The target is the tail tape measure chaperone protein from Caudoviricetes.

Target sequence: MKKQTKSFSIDLIIDGKKRKFTKKGVKVKTMRSILKYYRDMEEMTEAMARGEKVDDLAVLDSMIVLLVEIFEMPEVTFEAIENSIELEDISTILENILGTIMGVDESKEA

Starting nanobody (VHH), numbered sequentially along the chain: QWQLVESGGGLVQAGGSLRLSCTASGFDFDFLTMGWYRQTAGNEREWVAFITADSTTEYADSVKGRFTISRDNAKNTVYLQMNSLKPEDTAVYYCAAKYFWSLRLSWGQGTPVTVSS

Predicted complex (target, then binder):
């Protein structure tokens, strides 16, 4: 969001073939959805800290829905993501994409 | 490779104060939610406090009014000021970090705090 937007990508299996979808930046509408997702994750973190249960299916669905909105491409669908991405990988894929959009720089030092 | 390094633990009398620090490296600190948990032997880690990237704070009921969490983004450091300490605050205190969009916490090594009566 801040200044410069690097590209980000997702690999999906479409008609039995691996395809890479690449995008640069997001619309204001999509940034609003990202910020709502951020708020939901913070609230869920606080709930988990208090010992409350998390609805794992709702979390998974929200990640997939957000990926669909971020790419905004006909081929990048809920089903395509479900069928292409291993369960253990989806959080990392989304989080890397979000970090890119937000401009994360892990090389920064104090 | 990221790292979280706590310091400031020790022995203190009841009613006393301690300040814990945790320095983060290998993260982009401006995007981190930072927190403190504590653990006594034989028990699960208990949440103590969080501070978000935009400095909104949240506290467990057991420490409200006594503990204050703060951050210094220039130093990549989060603090826990612990006042009016009680023997029941005795625990190993752990620094925790996550990006605000994630549910995955990264953990420090812990710093022991003992509050004697």
């Amino acid at each position: 969001m801040k200044k410069q937007t690097k590209s980000f990508s997702i690999d999906l299996i479409i008609d039995g073939k691996k395809r890479k979808f690449t995008k640069k930046g997001v619309k204001v509408k999509t940034m609003r959805s990202i910020l709502k997702y951020y708020r939901d994750m913070e609230e869920m973190t606080e709930a988990m800290a208090r010992g409350e249960k998390v609805d794992d299916l709702a979390v998974l669905d929200s990640m997939i829905v957000l990926l669909v909105e971020i790419f905004e491409m006909p081929e990048v669908t809920f089903e395509a993501i479900e069928n292409s991405i291993e369960l253990e990988d989806i959080s990392t894929i989304l989080e890397n994409i979000l970090g890119t959009i937000m401009g994360v720089d892990e090389s920064k030092e104090a | 490779q990221w790292q979280l390094v706590e310091s400031g633990g020790g022995l203190v009398q009841a009613g006393g104060s301690l300040r814990l620090s945790c320095t983060a490296s290998g993260f982009d600190f401006d995007f981190l939610t930072m927190g403190w948990y504590r653990q006594t032997a034989g028990n699960e880690r208990e949440w103590v406090a969080f501070i978000t990237a935009d400095s909104t704070t949240e506290y467990a009921d057991s420490v409200k009014g006594r503990f204050t969490i703060s951050r210094d983004n220039a130093k990549n450091t989060v603090y826990l000021q612990m006042n009016s300490l009680k023997p029941e605050d005795t625990a190993v205190y752990y620094c925790a970090a996550k990006y605000f969009w994630s549910l995955r916490l990264s953990w420090g090594q812990g710093t022991p705090v003992t509050v004697s009566s």

All structures and binding outcomes here are predictions, with no measurements behind them.

## Mutant 1: T56K

Here T56K raised predicted binding. Neither threonine nor lysine at this CDR2 position made a steady contact, so the contacts did not explain the gain. This mutant became the reference, the design on which the next was built.

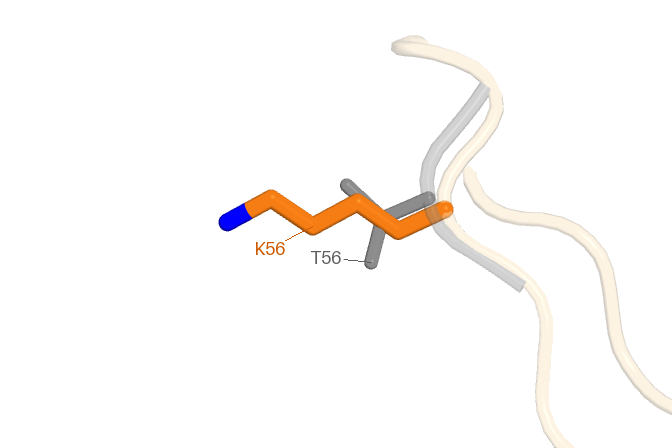
T56K, with the old side chain gray and the new one orange; target residues, blue in other close-ups, are too distant to appear. Dashes in these pictures mark polar contacts in a single prediction; the discussion ignores those that don't recur across predictions.

## Mutant 2: S102D/L103P

Adding S102D/L103P was predicted to make binding far weaker. In CDR3, S102 had hydrogen-bonded to target E95, and L103 had rested against target M41, M44 and M48. The mutant could not be placed reliably and was dropped. Aspartate may have repelled E95, or proline may have distorted the loop and cost hydrophobic packing.

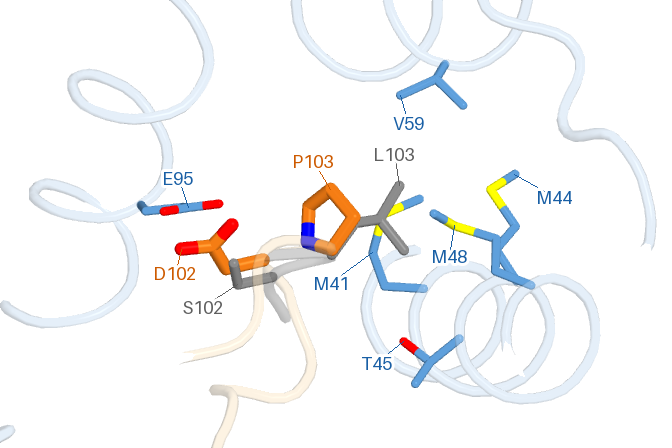
S102D/L103P laid onto the reference pose, with target M41, M44, M48 and E95.

## Mutant 3: D54R/F100V

With D54R/F100V, predicted binding went up. CDR2 position 54 had no lasting contact either way. In CDR3, valine kept phenylalanine's packing against target Y38 and E42, while neighbouring W101 gained contact with target Y37. The smaller residue may have let the loop settle, though neither mutation was tested alone. Both entered the reference.

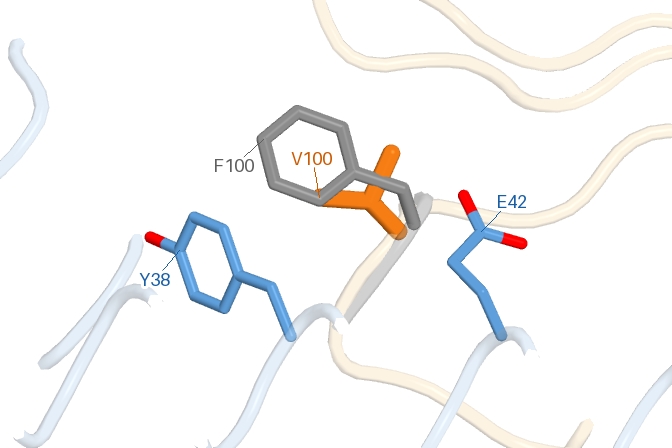
F100V beside target Y38 and E42.

## Mutant 4: F27K/F50Y

Here F27K/F50Y lowered modelled binding sharply. F27 in CDR1 had only grazed target D105 and E106, whereas F50 in CDR2 had lain against the target helix at T45, E46 and A49. No convincing complex emerged, and the reference stood. The added hydroxyl may have crowded that helix, or lysine may have unsettled CDR1.

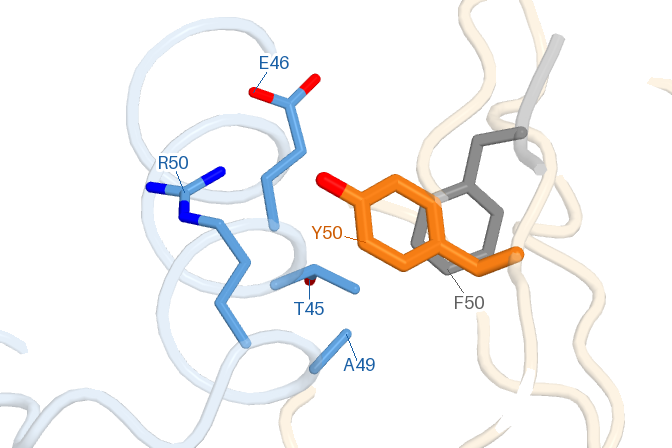
F50Y beside target T45, E46, A49 and R50.

## Mutant 5: F31Y

Adding F31Y made computed binding much weaker. F31 in CDR1 had packed against target M102 and V104, and the tyrosine version had no dependable binding position. A single hydroxyl was the only difference, suggesting that this greasy patch offered it either no room or no hydrogen-bond partner. Phenylalanine stayed.

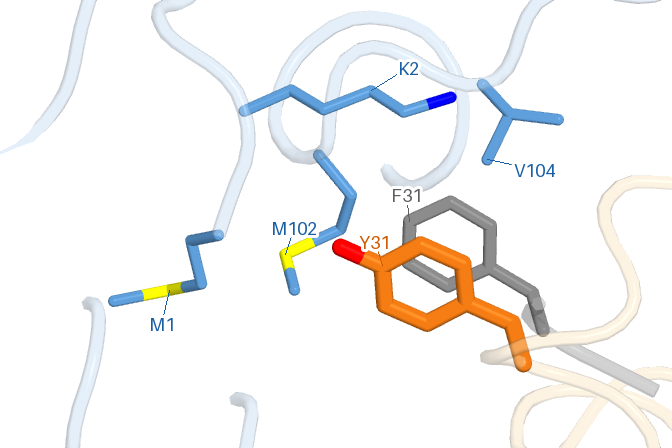
F31Y beside target M1, K2, M102 and V104.

## Mutant 6: K98R

With K98R, predicted binding went down steeply. K98 in CDR3 had formed a salt bridge with target E42 and a hydrogen bond with target T45. Arginine preserved the charge, yet left the binder's placement uncertain. Its broader, flat head group probably fitted less well than lysine's compact amine. Lysine was kept.

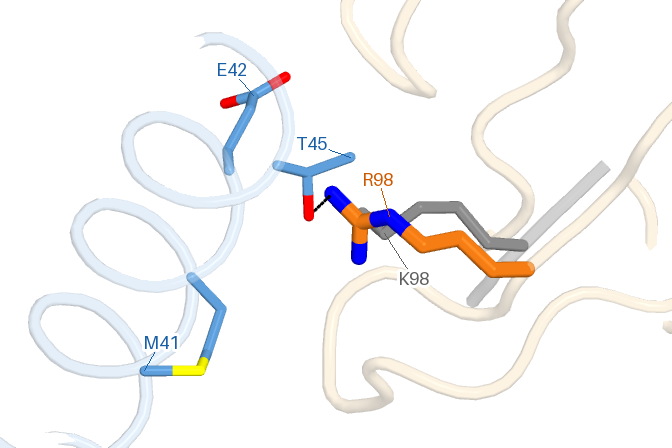
K98R beside target M41, E42 and T45.

## Mutant 7: R54D/E58N

Here R54D/E58N raised predicted binding. Position 54 returned to aspartate, still without a steady contact. E58 in CDR2 had made a salt bridge with target R50, but also sat close to the like-charged target E46. Asparagine gave up the bridge and hydrogen-bonded to E46, so relief of repulsion was a plausible contributor. The pair joined the reference, although framework N76 lost contact with target A110.

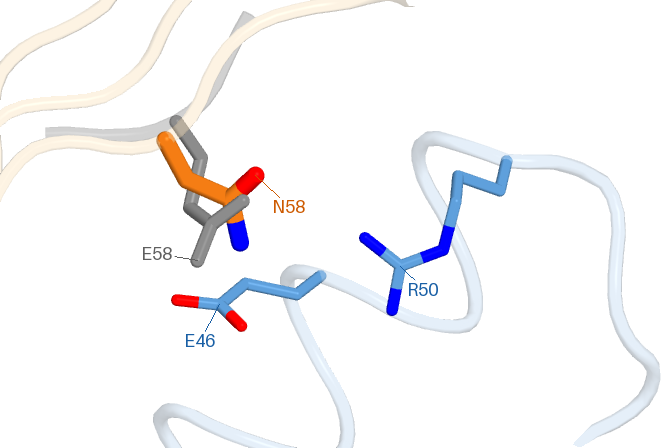
E58N beside target E46 and R50.

## Mutant 8: F27H/D28Y/N58A

Adding F27H/D28Y/N58A was predicted to weaken binding greatly. D28 in CDR1 had a salt bridge to target K108 and a hydrogen bond to the backbone of target D105. Tyrosine traded these for packing against D105 and a hydrogen bond to the backbone of target G103. A58 touched target E46 without a hydrogen bond, and position 27 remained peripheral. The lost polar contacts probably outweighed the new ones, and the set was discarded.

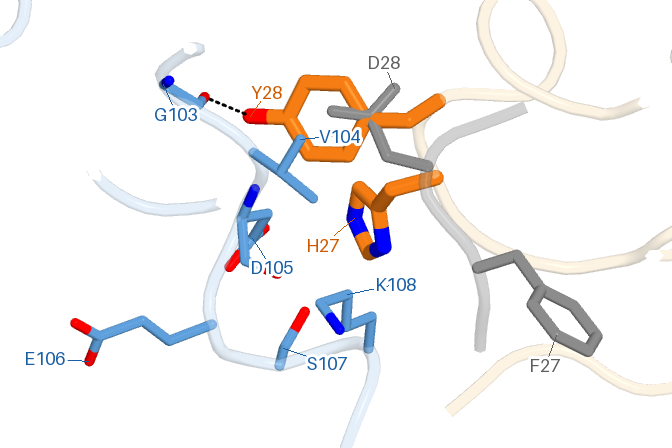
F27H/D28Y beside target residues G103 through K108.

## Mutant 9: D28N/K98R/V100M

With D28N/K98R/V100M, computed binding fell far below the reference. There was no trustworthy pose to inspect. D28N removed the charge that had paired with target K108, and V100M lengthened the side chain facing target Y38 and E42. Since K98R had been damaging alone, the other two could not be judged. None was retained.

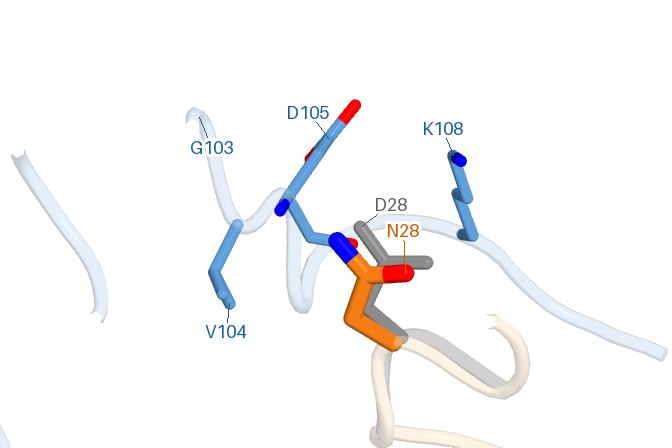
D28N laid onto the reference pose, with target G103, V104, D105 and K108.

## Mutant 10: K98R

Here K98R, now on the reference carrying D54 and N58, again lowered predicted binding sharply. Lysine had still linked target E42 and T45, and arginine again gave no reliable complex. The repeat strengthened the inference that shape mattered here as well as charge, and K98 remained.

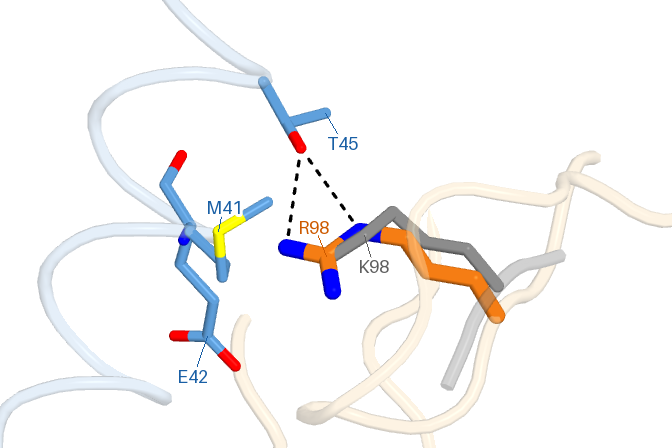
K98R with target M41, E42 and T45.

## Mutant 11: D30E/F31P/N58I

Adding D30E/F31P/N58I made modelled binding far weaker. D30 in CDR1 had only brushed target K108, but proline removed the ring that covered target M102 and V104, and isoleucine could not reproduce N58's hydrogen bond to target E46. Either loss could have mattered, but the mutant's pose was too uncertain to tell. The reference was unchanged.

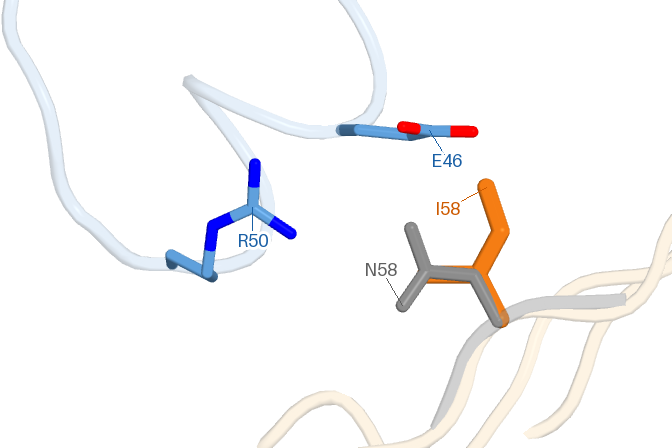
N58I laid onto the reference pose, with target E46 and R50.

## Mutant 12: D28R/F50M

With D28R/F50M, predicted binding went down heavily. R28 lost aspartate's contacts with target V104, D105 and K108 and hardly reached target G103, perhaps repelled by the lysine. M50 still met target T45 but exchanged A49 for E46. Binder W101 also lost contact with target G99 and V104, suggesting a wider disturbance. Both mutations were dropped.

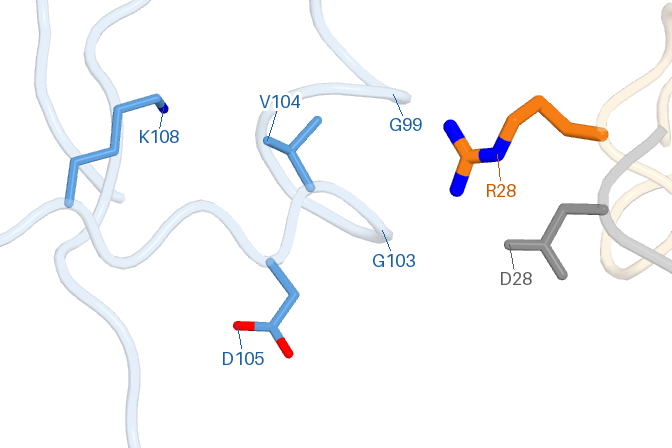
D28R beside target G103, V104, D105 and K108.

## Mutant 13: F50Y/Y99H

Here F50Y/Y99H lowered computed binding by a wide margin. F50 had sat against target T45 and A49, while Y99 in CDR3 had only skimmed target V104 and E106. The mutant lacked a credible pose and was set aside. Suspicion fell on F50Y, shared with mutant 4, though it was never isolated.

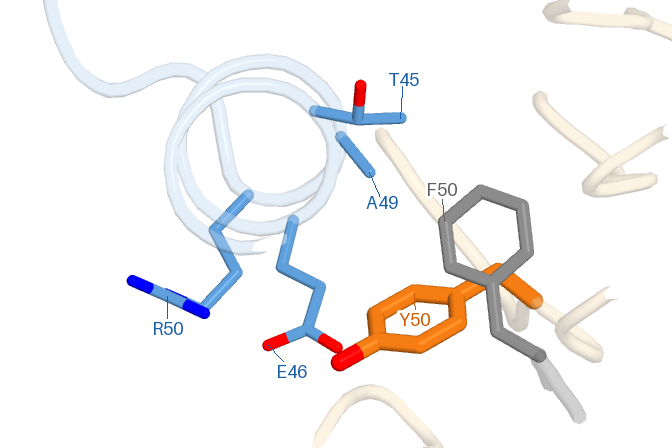
F50Y with target T45, E46, A49 and R50.

## Mutant 14: S55G/N58S/V100G

Adding S55G/N58S/V100G was predicted to make binding tighter. Position 55 in CDR2 stayed without a steady contact, S58 lost the hydrogen bond to target E46, and G100 only brushed target Y38, M41 and E42.

The gains lay elsewhere: binder Y59 made a backbone hydrogen bond to target R50, and binder W101 hydrogen-bonded to the backbone of target E95. Smaller residues may have let both loops seat better, even though binder K64 approached the like-charged R50 and binder D28 lost its packing against target V104. All three entered the reference.

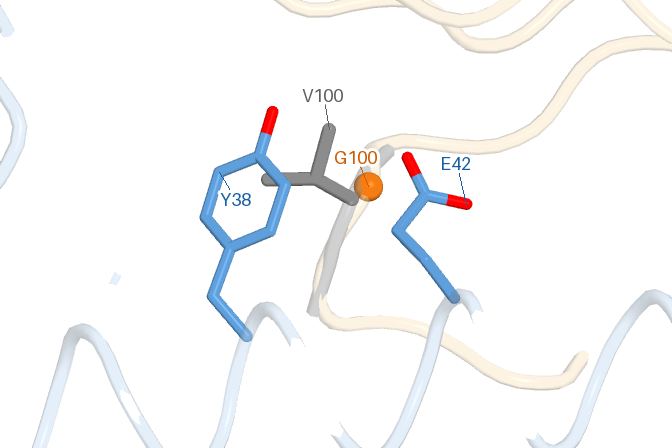
V100G beside target Y38 and E42.

## Mutant 15: F50L/Y99K/R104K

With F50L/Y99K/R104K, modelled binding went down drastically. F50 had contacted target T45 and A49, and Y99 had packed against target V104 and hydrogen-bonded to target E109. R104 in CDR3 had engaged both target T92 and E95, a span lysine might struggle to cover. With three sites altered and no reliable pose, the cause stayed open. None was carried forward.

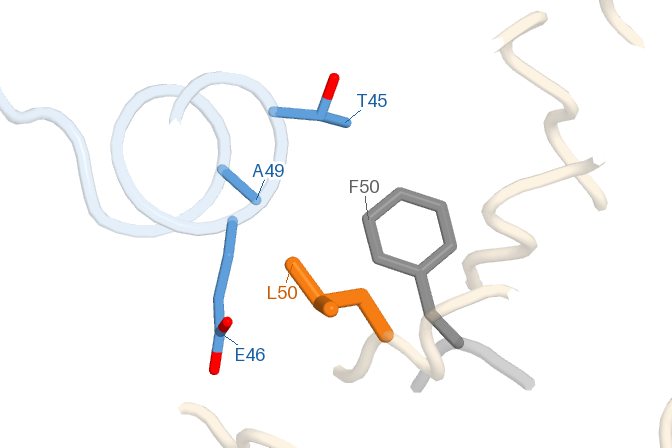
F50L beside target T45, E46 and A49.

## Mutant 16: G100V/L103R

Here G100V/L103R lowered predicted binding greatly. Valine restored packing against target Y38 and E42, but where L103 had contacted target M41, M44 and V59, arginine kept only M44. Binder F27 and F31 lost contacts with target K108 and G103, respectively, and binder Y99 switched from target E109 to E106. Earlier references had tolerated V100, so a charge in the hydrophobic patch seemed the likelier problem. The reference stood.

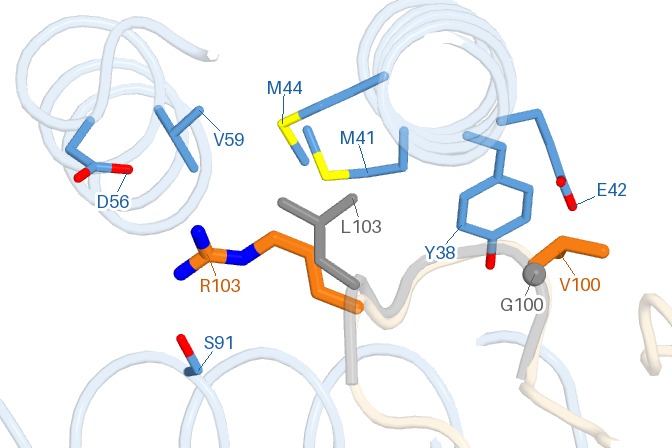
G100V/L103R beside target Y38, M41, E42, M44 and V59.

## The best design and what the target favors

Mutant 14 was the best overall, carrying S55G/T56K/E58S/F100G relative to the start, and was predicted to bind far better than the starting nanobody.

Final sequence: QWQLVESGGGLVQAGGSLRLSCTASGFDFDFLTMGWYRQTAGNEREWVAFITADGKTSYADSVKGRFTISRDNAKNTVYLQMNSLKPEDTAVYYCAAKYGWSLRLSWGQGTPVTVSS

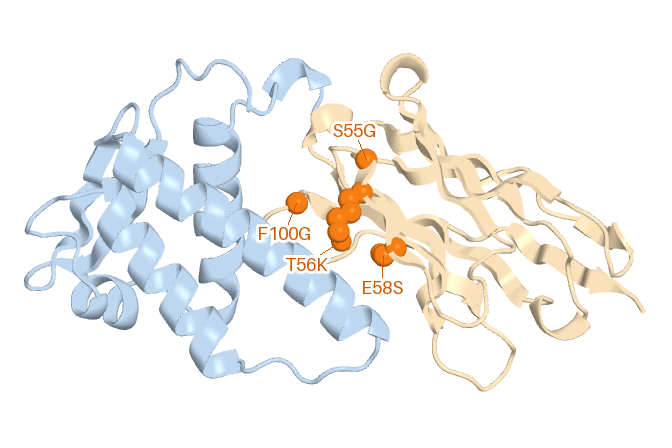
The final complex, with the target pale blue, the binder pale orange and side chains that differ from the start as orange spheres.

The predictions favored hydrophobic binder residues at the core: F31 against target M102 and V104, F50 against target T45 and A49, W101 against target Y38, L98 and M102, and L103 against target M41, M44 and V59. Around them, they favored matched polar partners: D28 for target K108, K98 for target E42 and T45, and S102 and R104 for target E95.

Near target E46, the preference was for a small, neutral polar residue at binder position 58 and lysine at 56, which formed a salt bridge with E46 in the final model. Position 100 needed no bulk. The clearest things to avoid were F31Y and K98R, each costly alone despite looking conservative. On the weaker evidence of combined mutations, the predictions also disfavored replacing D28 or F50, putting an acid at binder position 102, or putting proline or arginine at 103.